Antibody Fv design against a Halopseudomonas xinjiangensis peptidase

The site on this Halopseudomonas xinjiangensis peptidase is a face of β-strands crowded with glutamate and aspartate, with a few aliphatic residues and arginines among them. A binder has to cover many carboxylates and make up for the water it strips from them, while also fitting the nonpolar patches in between.

Target sequence, which may be a single domain of the protein: MRCALLGALFCWPAFTYAGRDIGQDEALRLVEQGTIESLNVLIADALERFPGRFLQAELELDDGRYIYEIEIVTQERRVMELEYDAATRELLDVDEDD

Starting Fv: VH: QVQLVQSGAEVKKPGASVKVSCKASGYNFLEHYMNWVRQAPGQGLEWIGWIGIDVGVTKYNEKFKGRVTMTRDTSISTAYMELSRLRSDDTAVYYCATSLRLPHGALDYWGQGTLVTVSS VL: DIQMTQSPSSLSASVGDRVTITCKASQNIRKYLAWFQQKPGKAPKALIYSADKLQSGVPSRFSGSGSGTDFTLTISSLQPEDFATYYCQQGKRKPYTFGQGTKLEIK

Co-folded model of the target and the binder:
Amino acid sequence: MRCALLGALFCWPAFTYAGRDIGQDEALRLVEQGTIESLNVLIADALERFPGRFLQAELELDDGRYIYEIEIVTQERRVMELEYDAATRELLDVDEDD
Amino acid sequence: QVQLVQSGAEVKKPGASVKVSCKASGYNFLEHYMNWVRQAPGQGLEWIGWIGIDVGVTKYNEKFKGRVTMTRDTSISTAYMELSRLRSDDTAVYYCATSLRLPHGALDYWGQGTLVTVSS
Amino acid sequence: DIQMTQSPSSLSASVGDRVTITCKASQNIRKYLAWFQQKPGKAPKALIYSADKLQSGVPSRFSGSGSGTDFTLTISSLQPEDFATYYCQQGKRKPYTFGQGTKLEIK
């Protein structure tokens, strides 16, 4: 279940089955270590680009690069999948539902 | 324990419509997408589209746009795919499939398939 | 659309052989590549996701490798139950597309 809390804390996105993705605890450690940016920073950037509602996100490691994959639904009811370099905040890809 | 159970085989005449159902269990149906894929006899696999169950948003392969409608009934954890104006080359096994992780293009769990035969 | 090209289209092998099947994407799909096994009259069964991650319950003799455009499925020691058709599928860009399949037959 996806949620946000006012203030500094929000719910990490819904279920990651065992051993497939970087888990929530590891993601939090990476943010605390400064290895990657907070997911909230990237969600805010995604919604500024495409106004709508956050659906879910995953963190993955791809060839030594941490990637946030962020899914949103726009006000026009399009599902957008955005990929960010989690360390640099660079938007790497946008897959539009049109 | 994820299970997708589809409706039974159908025989249709050209010009008719078919609606295939896919009942899901063993996971949170609302949180994921249902994909539909078909396979003509002796042929490969072809993605038809998906429906995001919670938001109700659909994406269709352009090949089927205008003839396919995907819906769901969340009260019975069931997804539907309707294909209209059937032609003989729509004869295929139709599968529902889902993934519980991103990206939704990975299809980890499959229904048993529904044979749709279109003949005069 | 992203085209997925498998090779070979078919091959014959003996039990105990090491088998490799390749899949080439027409565009960079990073690691968003899955492998499926299908036996006649059955639904496809997922084997590998994210190019190299083994699905739960799949024997460890199956492995995947690759990133970008070139991907390989390897069966390290072929078993009788492995004779089937194998498909790759990209999940990077809609429409999600499959390779044409590779039929693995008993020699």

Heavy-chain residues carry the prefix H: and light-chain residues L:, while target residues have no prefix. Numbering runs sequentially along each chain and follows no antibody scheme. Every structure and outcome here comes from computational prediction, and none from an experiment. Each trial is made on, and compared with, the parent, meaning the best design up to that point.

Trial 1. The H:Y27N variant is predicted to bind more strongly. Position 27 lies in CDR-H1, and neither tyrosine nor asparagine makes a lasting contact with the target. Elsewhere, L:Y32 gains a hydrogen bond to E69 and H:L102 loses its backbone hydrogen bond to E58. The effect may be indirect, through loop shape, but the contacts do not explain it. The variant becomes the parent.

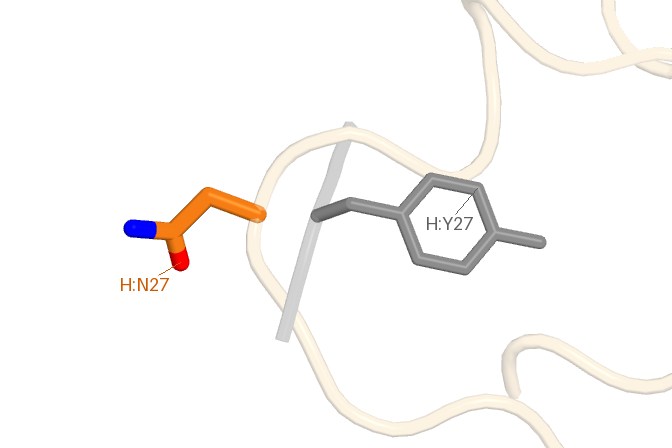
H:Y27N, with the old binder laid onto the new pose, the old side chain gray and the new one orange; target residues, blue in close-ups, are too distant to appear here. Throughout, dashed lines are the polar contacts of just the one model drawn; the text follows the consensus of the predictions, so the two can differ.

Trial 2. With H:E31V + H:V57D + H:L102H + L:K53R, the binder is expected to hold the target far less tightly. No reliable model of the complex emerges. In the parent, H:E31 only grazes the target, H:V57 rests against R77 and V79, H:L102 lies along Q56, A57, E58 and E69, and L:K53 meets D21. Making two nonpolar contact residues polar may be costly, but the four changes cannot be separated. The parent stays.

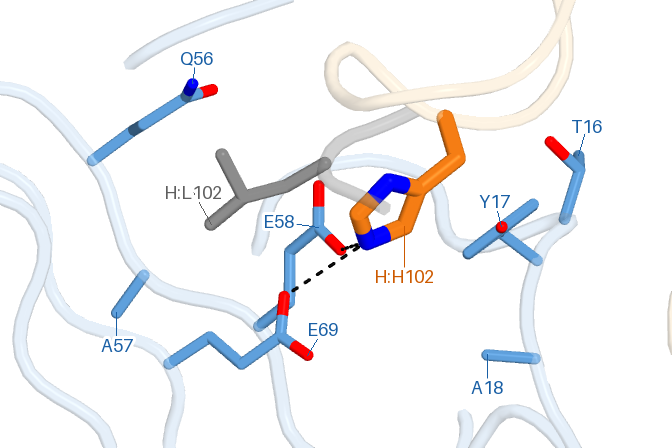
H:L102H, with target residues including Q56, A57, E58 and E69.

Trial 3. H:G56D + L:K92E yields a much looser binder in the prediction. In CDR-L3, L:K92 forms salt bridges with E83 and D93, whereas glutamate there puts a negative charge beside D93. L:R30 also loses its bridges to E60 and D62. In CDR-H2, H:D56 gains a backbone hydrogen bond to R77, which the glycine only brushes. Charge repulsion is the likeliest cause of the loss, although the pair is tested together. Neither substitution is kept.

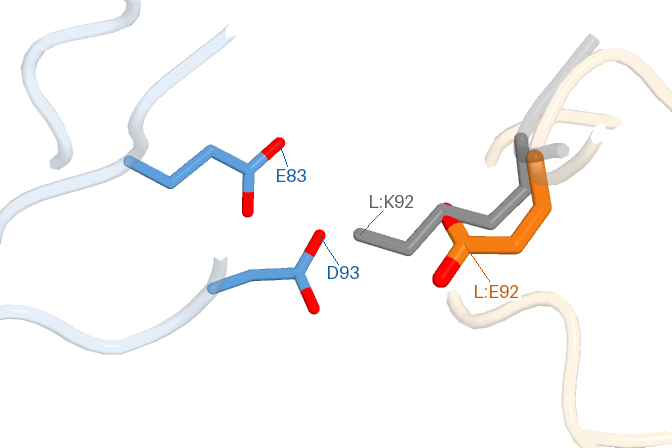
L:K92E, with target residues E83 and D93.

Trial 4. The H:V57Q + L:K94H variant is computed to bind much less strongly. H:Q57 stays against V79, trades R77 for L55 and hydrogen bonds to E71. L:H94 hydrogen bonds to D95 but gives up the lysine's salt bridges with E81 and D95. The H:V55 backbone bond to R77, the H:H104 bond to E81 and the L:R30 bridge to E60 also disappear. The new hydrogen bonds seem a poor exchange for these losses, and the parent is unchanged.

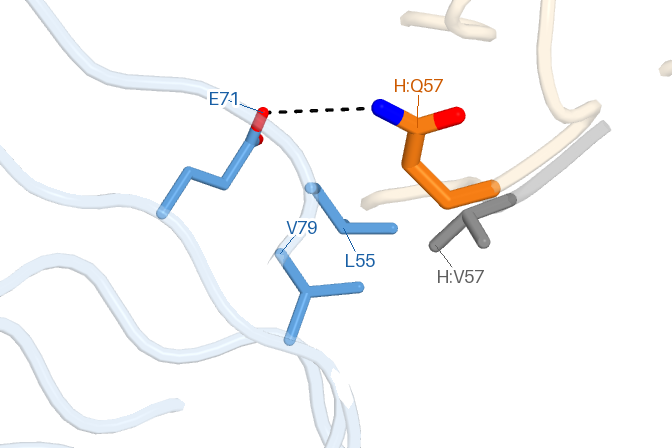
H:V57Q, with the old binder laid onto the new pose, and target residues L55, E71 and V79.

Trial 5. With H:E31W + L:K94H, the modelled binder grips the target far less tightly. Its placement is too uncertain to read contacts from. H:E31 only skims F15 and Q56, while L:K94 pairs with E81 and D95. This trial and the last share L:K94H, which suggests that a mostly neutral histidine cannot stand in for that lysine, though the bulky tryptophan may also contribute. Both changes are dropped.

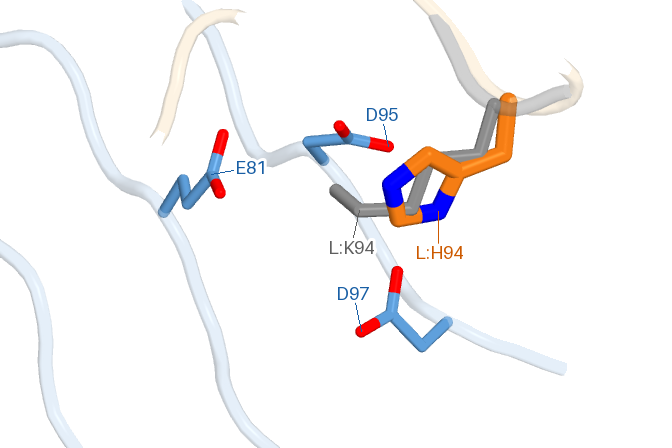
L:K94H, with the variant laid onto the parent's pose, and target residues E81, D95 and D97.

Trial 6. L:K92N alone gives a binder predicted to be far looser. The complex can no longer be modelled with confidence. Asparagine is short and neutral, so it cannot replace the lysine's salt bridges with E83 and D93. Read with trial 3, this implies that position 92 needs the positive charge, the reach of lysine, or both, and that simply avoiding an acid is not enough. The lysine stays.

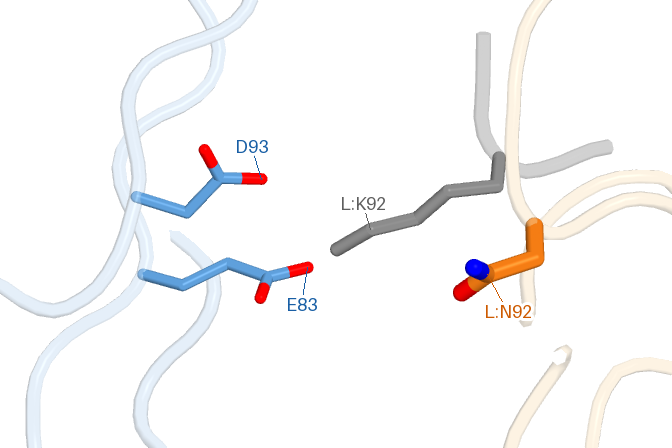
L:K92N, with target residues E83 and D93.

Trial 7. The H:V55I + L:Y32H variant is expected to bind more strongly. In CDR-H2, H:I55 keeps the backbone hydrogen bond to R77 and adds nonpolar contact with L55 and V73. In CDR-L1, the smaller L:H32 still hydrogen bonds to E69 and E83 but lets go of E60. H:K59 gains a salt bridge to D97, and L:K94 loses one to E81. Better filling of the hydrophobic patch is a plausible reason, but either substitution could be responsible. Both pass into the new parent.

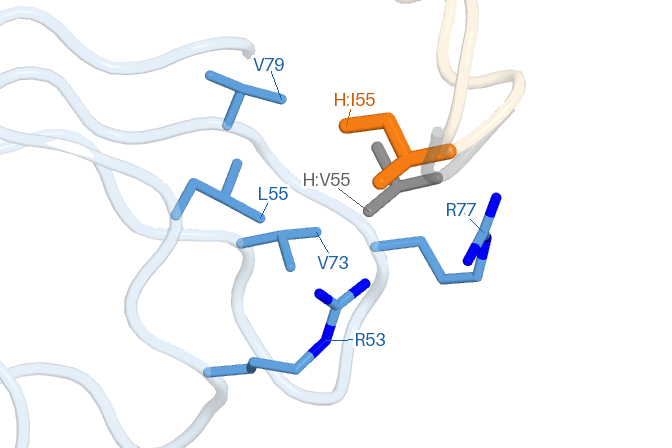
H:V55I, with target residues R53, L55, V73, R77 and V79.

Trial 8. With H:E31Y + H:Y33I + H:L102R + L:K53R, predicted binding is far less tight. No dependable pose is found. Isoleucine cannot make the hydrogen bond from H:Y33 to E71, and arginine replaces a leucine that lies across the strands from Q56 to E71. The other two changes affect lighter contacts, with Q56 and D21. No single cause can be assigned, but extra positive charge evidently does not guarantee a gain on this acidic face. The parent stands.

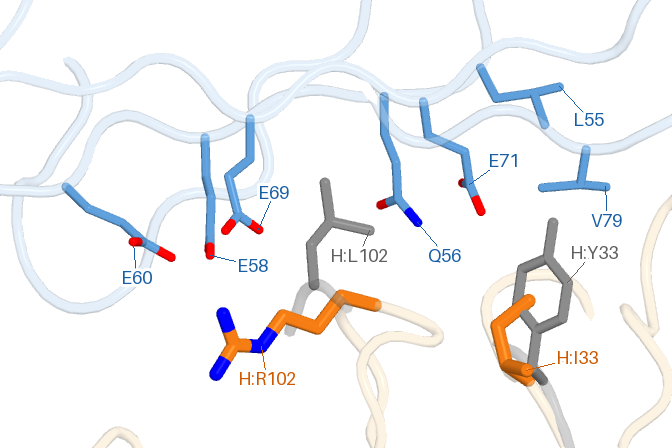
H:L102R and H:Y33I, with the variant laid onto the parent's pose, and target residues including Q56, E58, E69 and E71.

Trial 9. H:Y33G + H:L100I + H:P103N + L:R30E produces a much looser binder by computation. Its position on the target is unresolved. In the parent, L:R30 of CDR-L1 forms salt bridges with E60, D62, E69 and E83, so a glutamate there would probably be repelled. Glycine also removes the H:Y33 contact with E71, while H:L100 and H:P103 have only marginal contacts to lose. The first two effects are the main suspects, and nothing is carried forward.

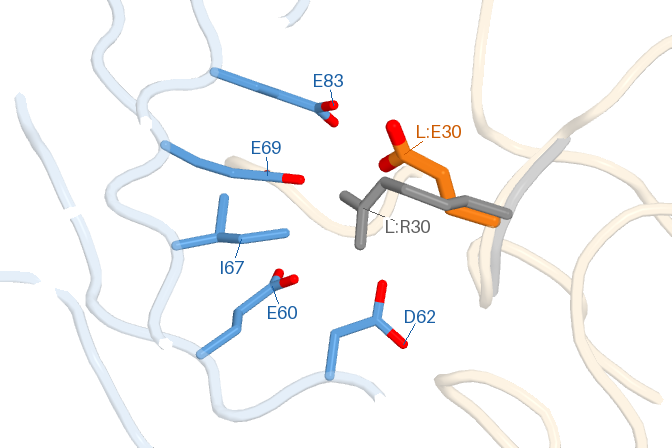
L:R30E, with the variant laid onto the parent's pose, and target residues E60, D62, I67, E69 and E83.

Trial 10. The H:G56Q + H:L100D variant is predicted to bind about as strongly as the parent. H:Q56, like the glycine, only brushes R77. In CDR-H3, H:D100 turns a glancing contact with R20 into a salt bridge, and H:K59 gains a bridge to D98. An acid thus seems tolerated where it faces a target arginine. The added bridges bring no net benefit, perhaps because they involve exposed loop residues, and the parent is retained.

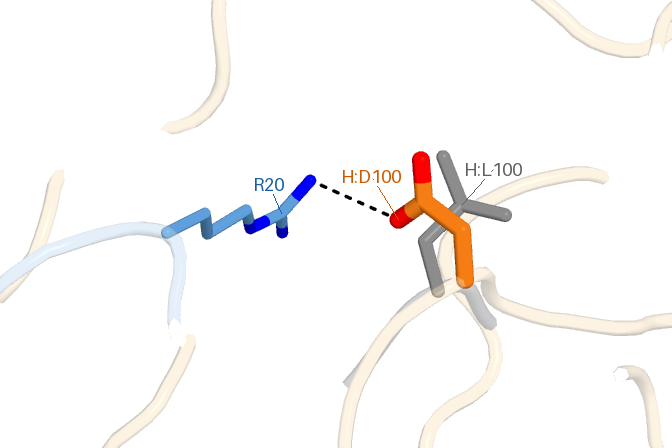
H:L100D, with target residue R20.

Trial 11. With L:Y49H + L:K53L, the binder is modelled as holding the target less tightly. Framework residue L:Y49 hydrogen bonds to D21 and rests against it, whereas the shorter histidine only skims G19. In CDR-L2, L:K53 also contacts D21, but leucine lies against R20 instead. H:L102 regains its backbone bond to E58. The loss probably reflects D21 losing both of these polar partners, and the pair is discarded.

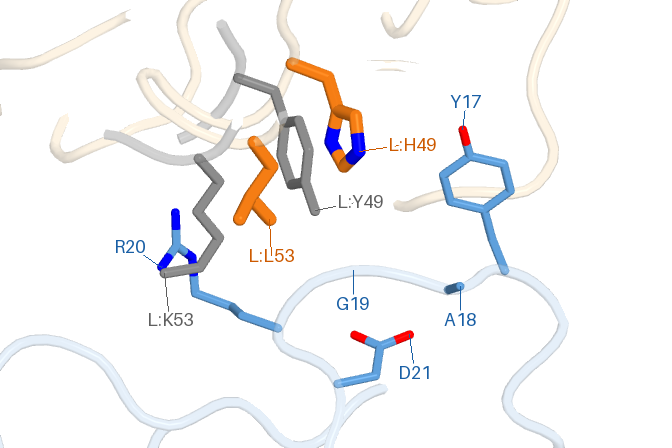
L:K53L and L:Y49H, with target residues Y17, A18, G19, R20 and D21.

Trial 12. H:L100F + H:L102P + H:P103L + L:K31N yields a binder predicted to be tighter. Leucine and proline swap places in CDR-H3, so H:L103 takes over the contacts with Q56, A57, E58, E69 and E71, and H:P102 is left at the margin. H:F100 settles against R20, while L:N31, like the lysine before it, hardly reaches the target. H:R101 gains a salt bridge to E58, H:H104 gains a hydrogen bond to E60, and L:K94 recovers E81. The reshaped loop may present its polar groups better, though no substitution can be credited alone. All four enter the parent.

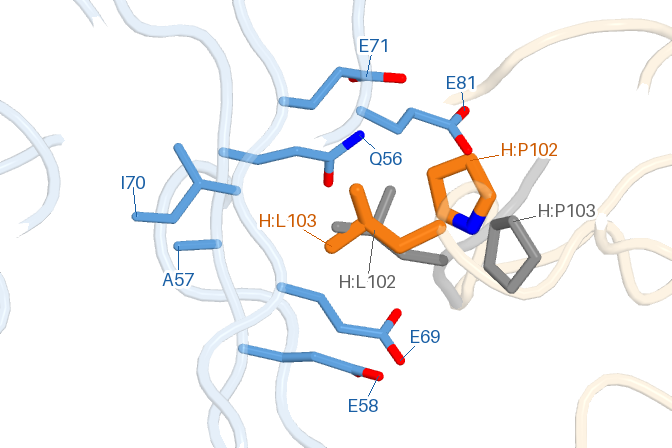
H:P103L and H:L102P, with target residues including Q56, A57, E58, E69 and E71.

Trial 13. The H:Y33R + H:R101Q + H:P102Y + L:R30Y variant is expected to bind far less strongly. No trustworthy complex is obtained. The set removes H:R101, which bridges D21, E58 and E60, and L:R30, which serves the cluster from E60 to E83. It also replaces the tyrosine at E71 and a proline that may shape CDR-H3. Leaving so many carboxylates without their arginines is a likely cause. The parent remains.

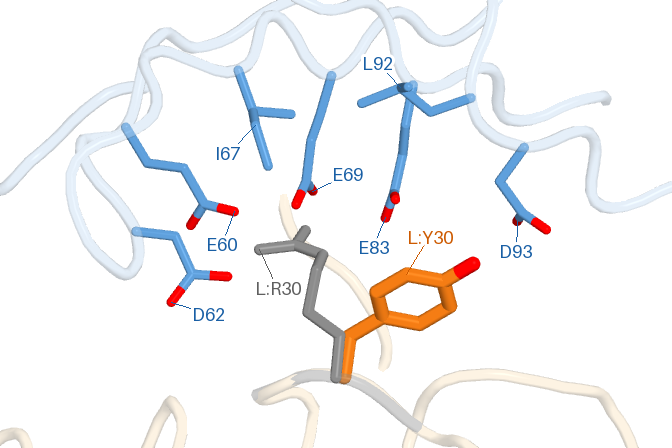
L:R30Y, with the variant laid onto the parent's pose, and target residues including E60, D62, E69 and E83.

Trial 14. With H:Y33R alone, the binder is predicted to bind the target less tightly. The arginine forms salt bridges with E71 and E81, but the tyrosine's hydrogen bond and ring contact with E71 are gone, and L:H32 loses its bond to E83. A rigid ring that both covers and bonds to E71 apparently fits better than a flexible cation. The drop is smaller than in trial 13, so the other changes there probably add to that loss. H:Y33 is kept.

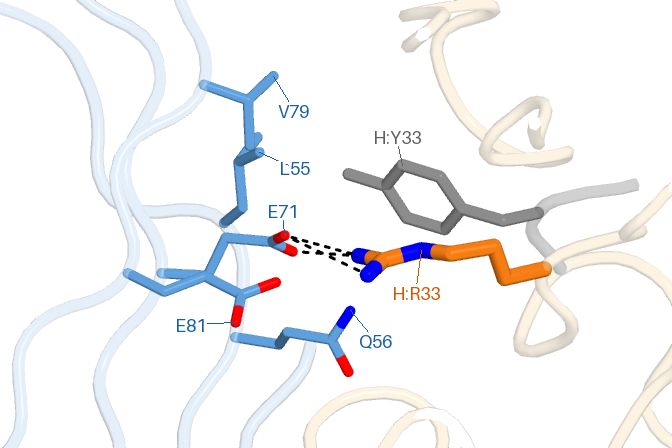
H:Y33R, with target residues L55, Q56, E71, V79 and E81.

Trial 15. H:L103K + H:H104N gives a binder computed to be about equivalent to the parent. H:K103 holds no lasting contact where the leucine lies across the strands. H:N104 only grazes E69, where the histidine hydrogen bonds to E58, E60 and E69. The contacts do not explain why so little changes, and the result cautions against treating either original residue as essential. The parent is not replaced.

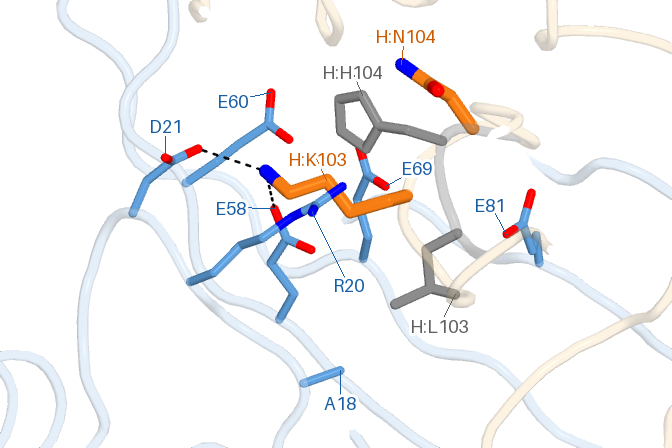
H:L103K and H:H104N, with target residues including E58, E60, E69 and E81.

Trial 16. The H:L103Y variant is modelled as binding less strongly. Tyrosine keeps contact with E58 and E69 and adds a hydrogen bond to E60, but leaves Q56, A57 and E71. Its neighbours shift as well: H:R101 loses its bridge to E58, and H:H104 trades E60 and E69 for E71. Since lysine is tolerated in trial 15, the trouble may be a bulky ring disturbing the loop more than the absence of leucine. H:L103 stays.

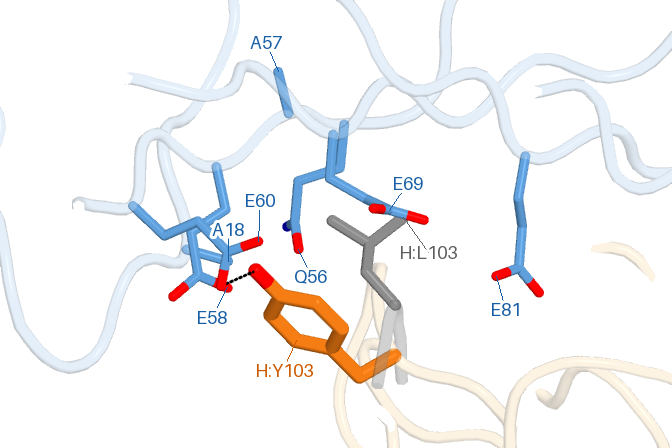
H:L103Y, with target residues including Q56, A57, E58, E60 and E69.

Trial 17. With H:Y33A + H:R101H + L:R30P + L:K94R, the binder is expected to bind far less tightly. The model cannot settle on a pose. Alanine removes the ring at E71, and histidine and proline displace the arginines that pair with the acids around E60. L:K94R preserves the charge facing E81 and D95, so it is chemically the mildest change, but its own effect is unknown. None of the four is kept.

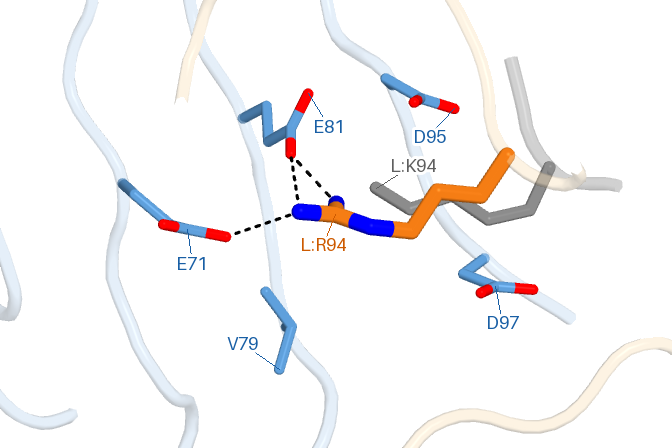
L:K94R, with the variant laid onto the parent's pose, and target residues including E81, D95 and D97.

The best design overall is the one from trial 12, carrying H:Y27N + H:V55I + H:L100F + H:L102P + H:P103L + L:K31N + L:Y32H. It is predicted to bind far more strongly than the starting Fv, and its interface is modelled with moderate confidence.

Final Fv: VH: QVQLVQSGAEVKKPGASVKVSCKASGNNFLEHYMNWVRQAPGQGLEWIGWIGIDIGVTKYNEKFKGRVTMTRDTSISTAYMELSRLRSDDTAVYYCATSFRPLHGALDYWGQGTLVTVSS VL: DIQMTQSPSSLSASVGDRVTITCKASQNIRNHLAWFQQKPGKAPKALIYSADKLQSGVPSRFSGSGSGTDFTLTISSLQPEDFATYYCQQGKRKPYTFGQGTKLEIK

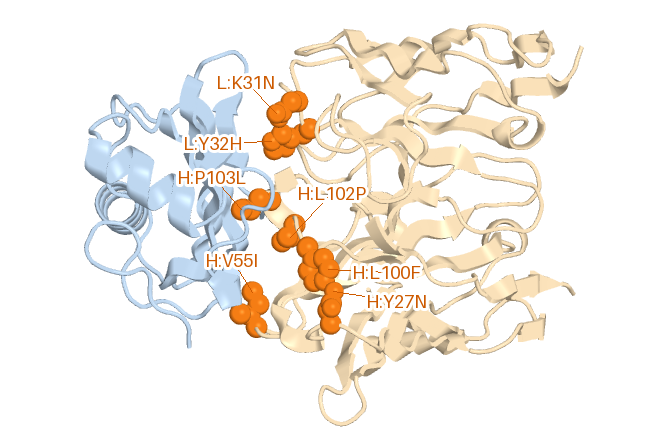
The whole final complex, with the target pale blue, the binder pale orange and the side chains that differ from the start as orange spheres.

The predictions favor long, positively charged side chains placed at the target's acid clusters. The clearest case is lysine at L:92, facing E83 and D93. Lysine at L:94 (E81 and D95), arginine at L:30 (E60, D62, E69 and E83) and arginine at H:101 (D21, E58 and E60) also appear to carry the interface, although they are only ever changed alongside other residues.

Between these charges, the models favor tyrosine at H:33 over E71, and aliphatic residues at H:55 and H:57 against the patch formed by L55, V73 and V79. The preferred CDR-H3 has phenylalanine at H:100 against R20, proline at H:102 and leucine at H:103 across the strands, though H:100, H:103 and H:104 show some latitude. Histidine at L:32 suits E69 and E83, and L:Y49 and L:K53 are best left as a pair beside D21.

The predictions argue against neutralizing or reversing the light-chain cations, placing tyrosine at H:103, and giving up the H:33 ring for a charge. An added salt bridge does not by itself improve predicted binding, even on a surface this acidic.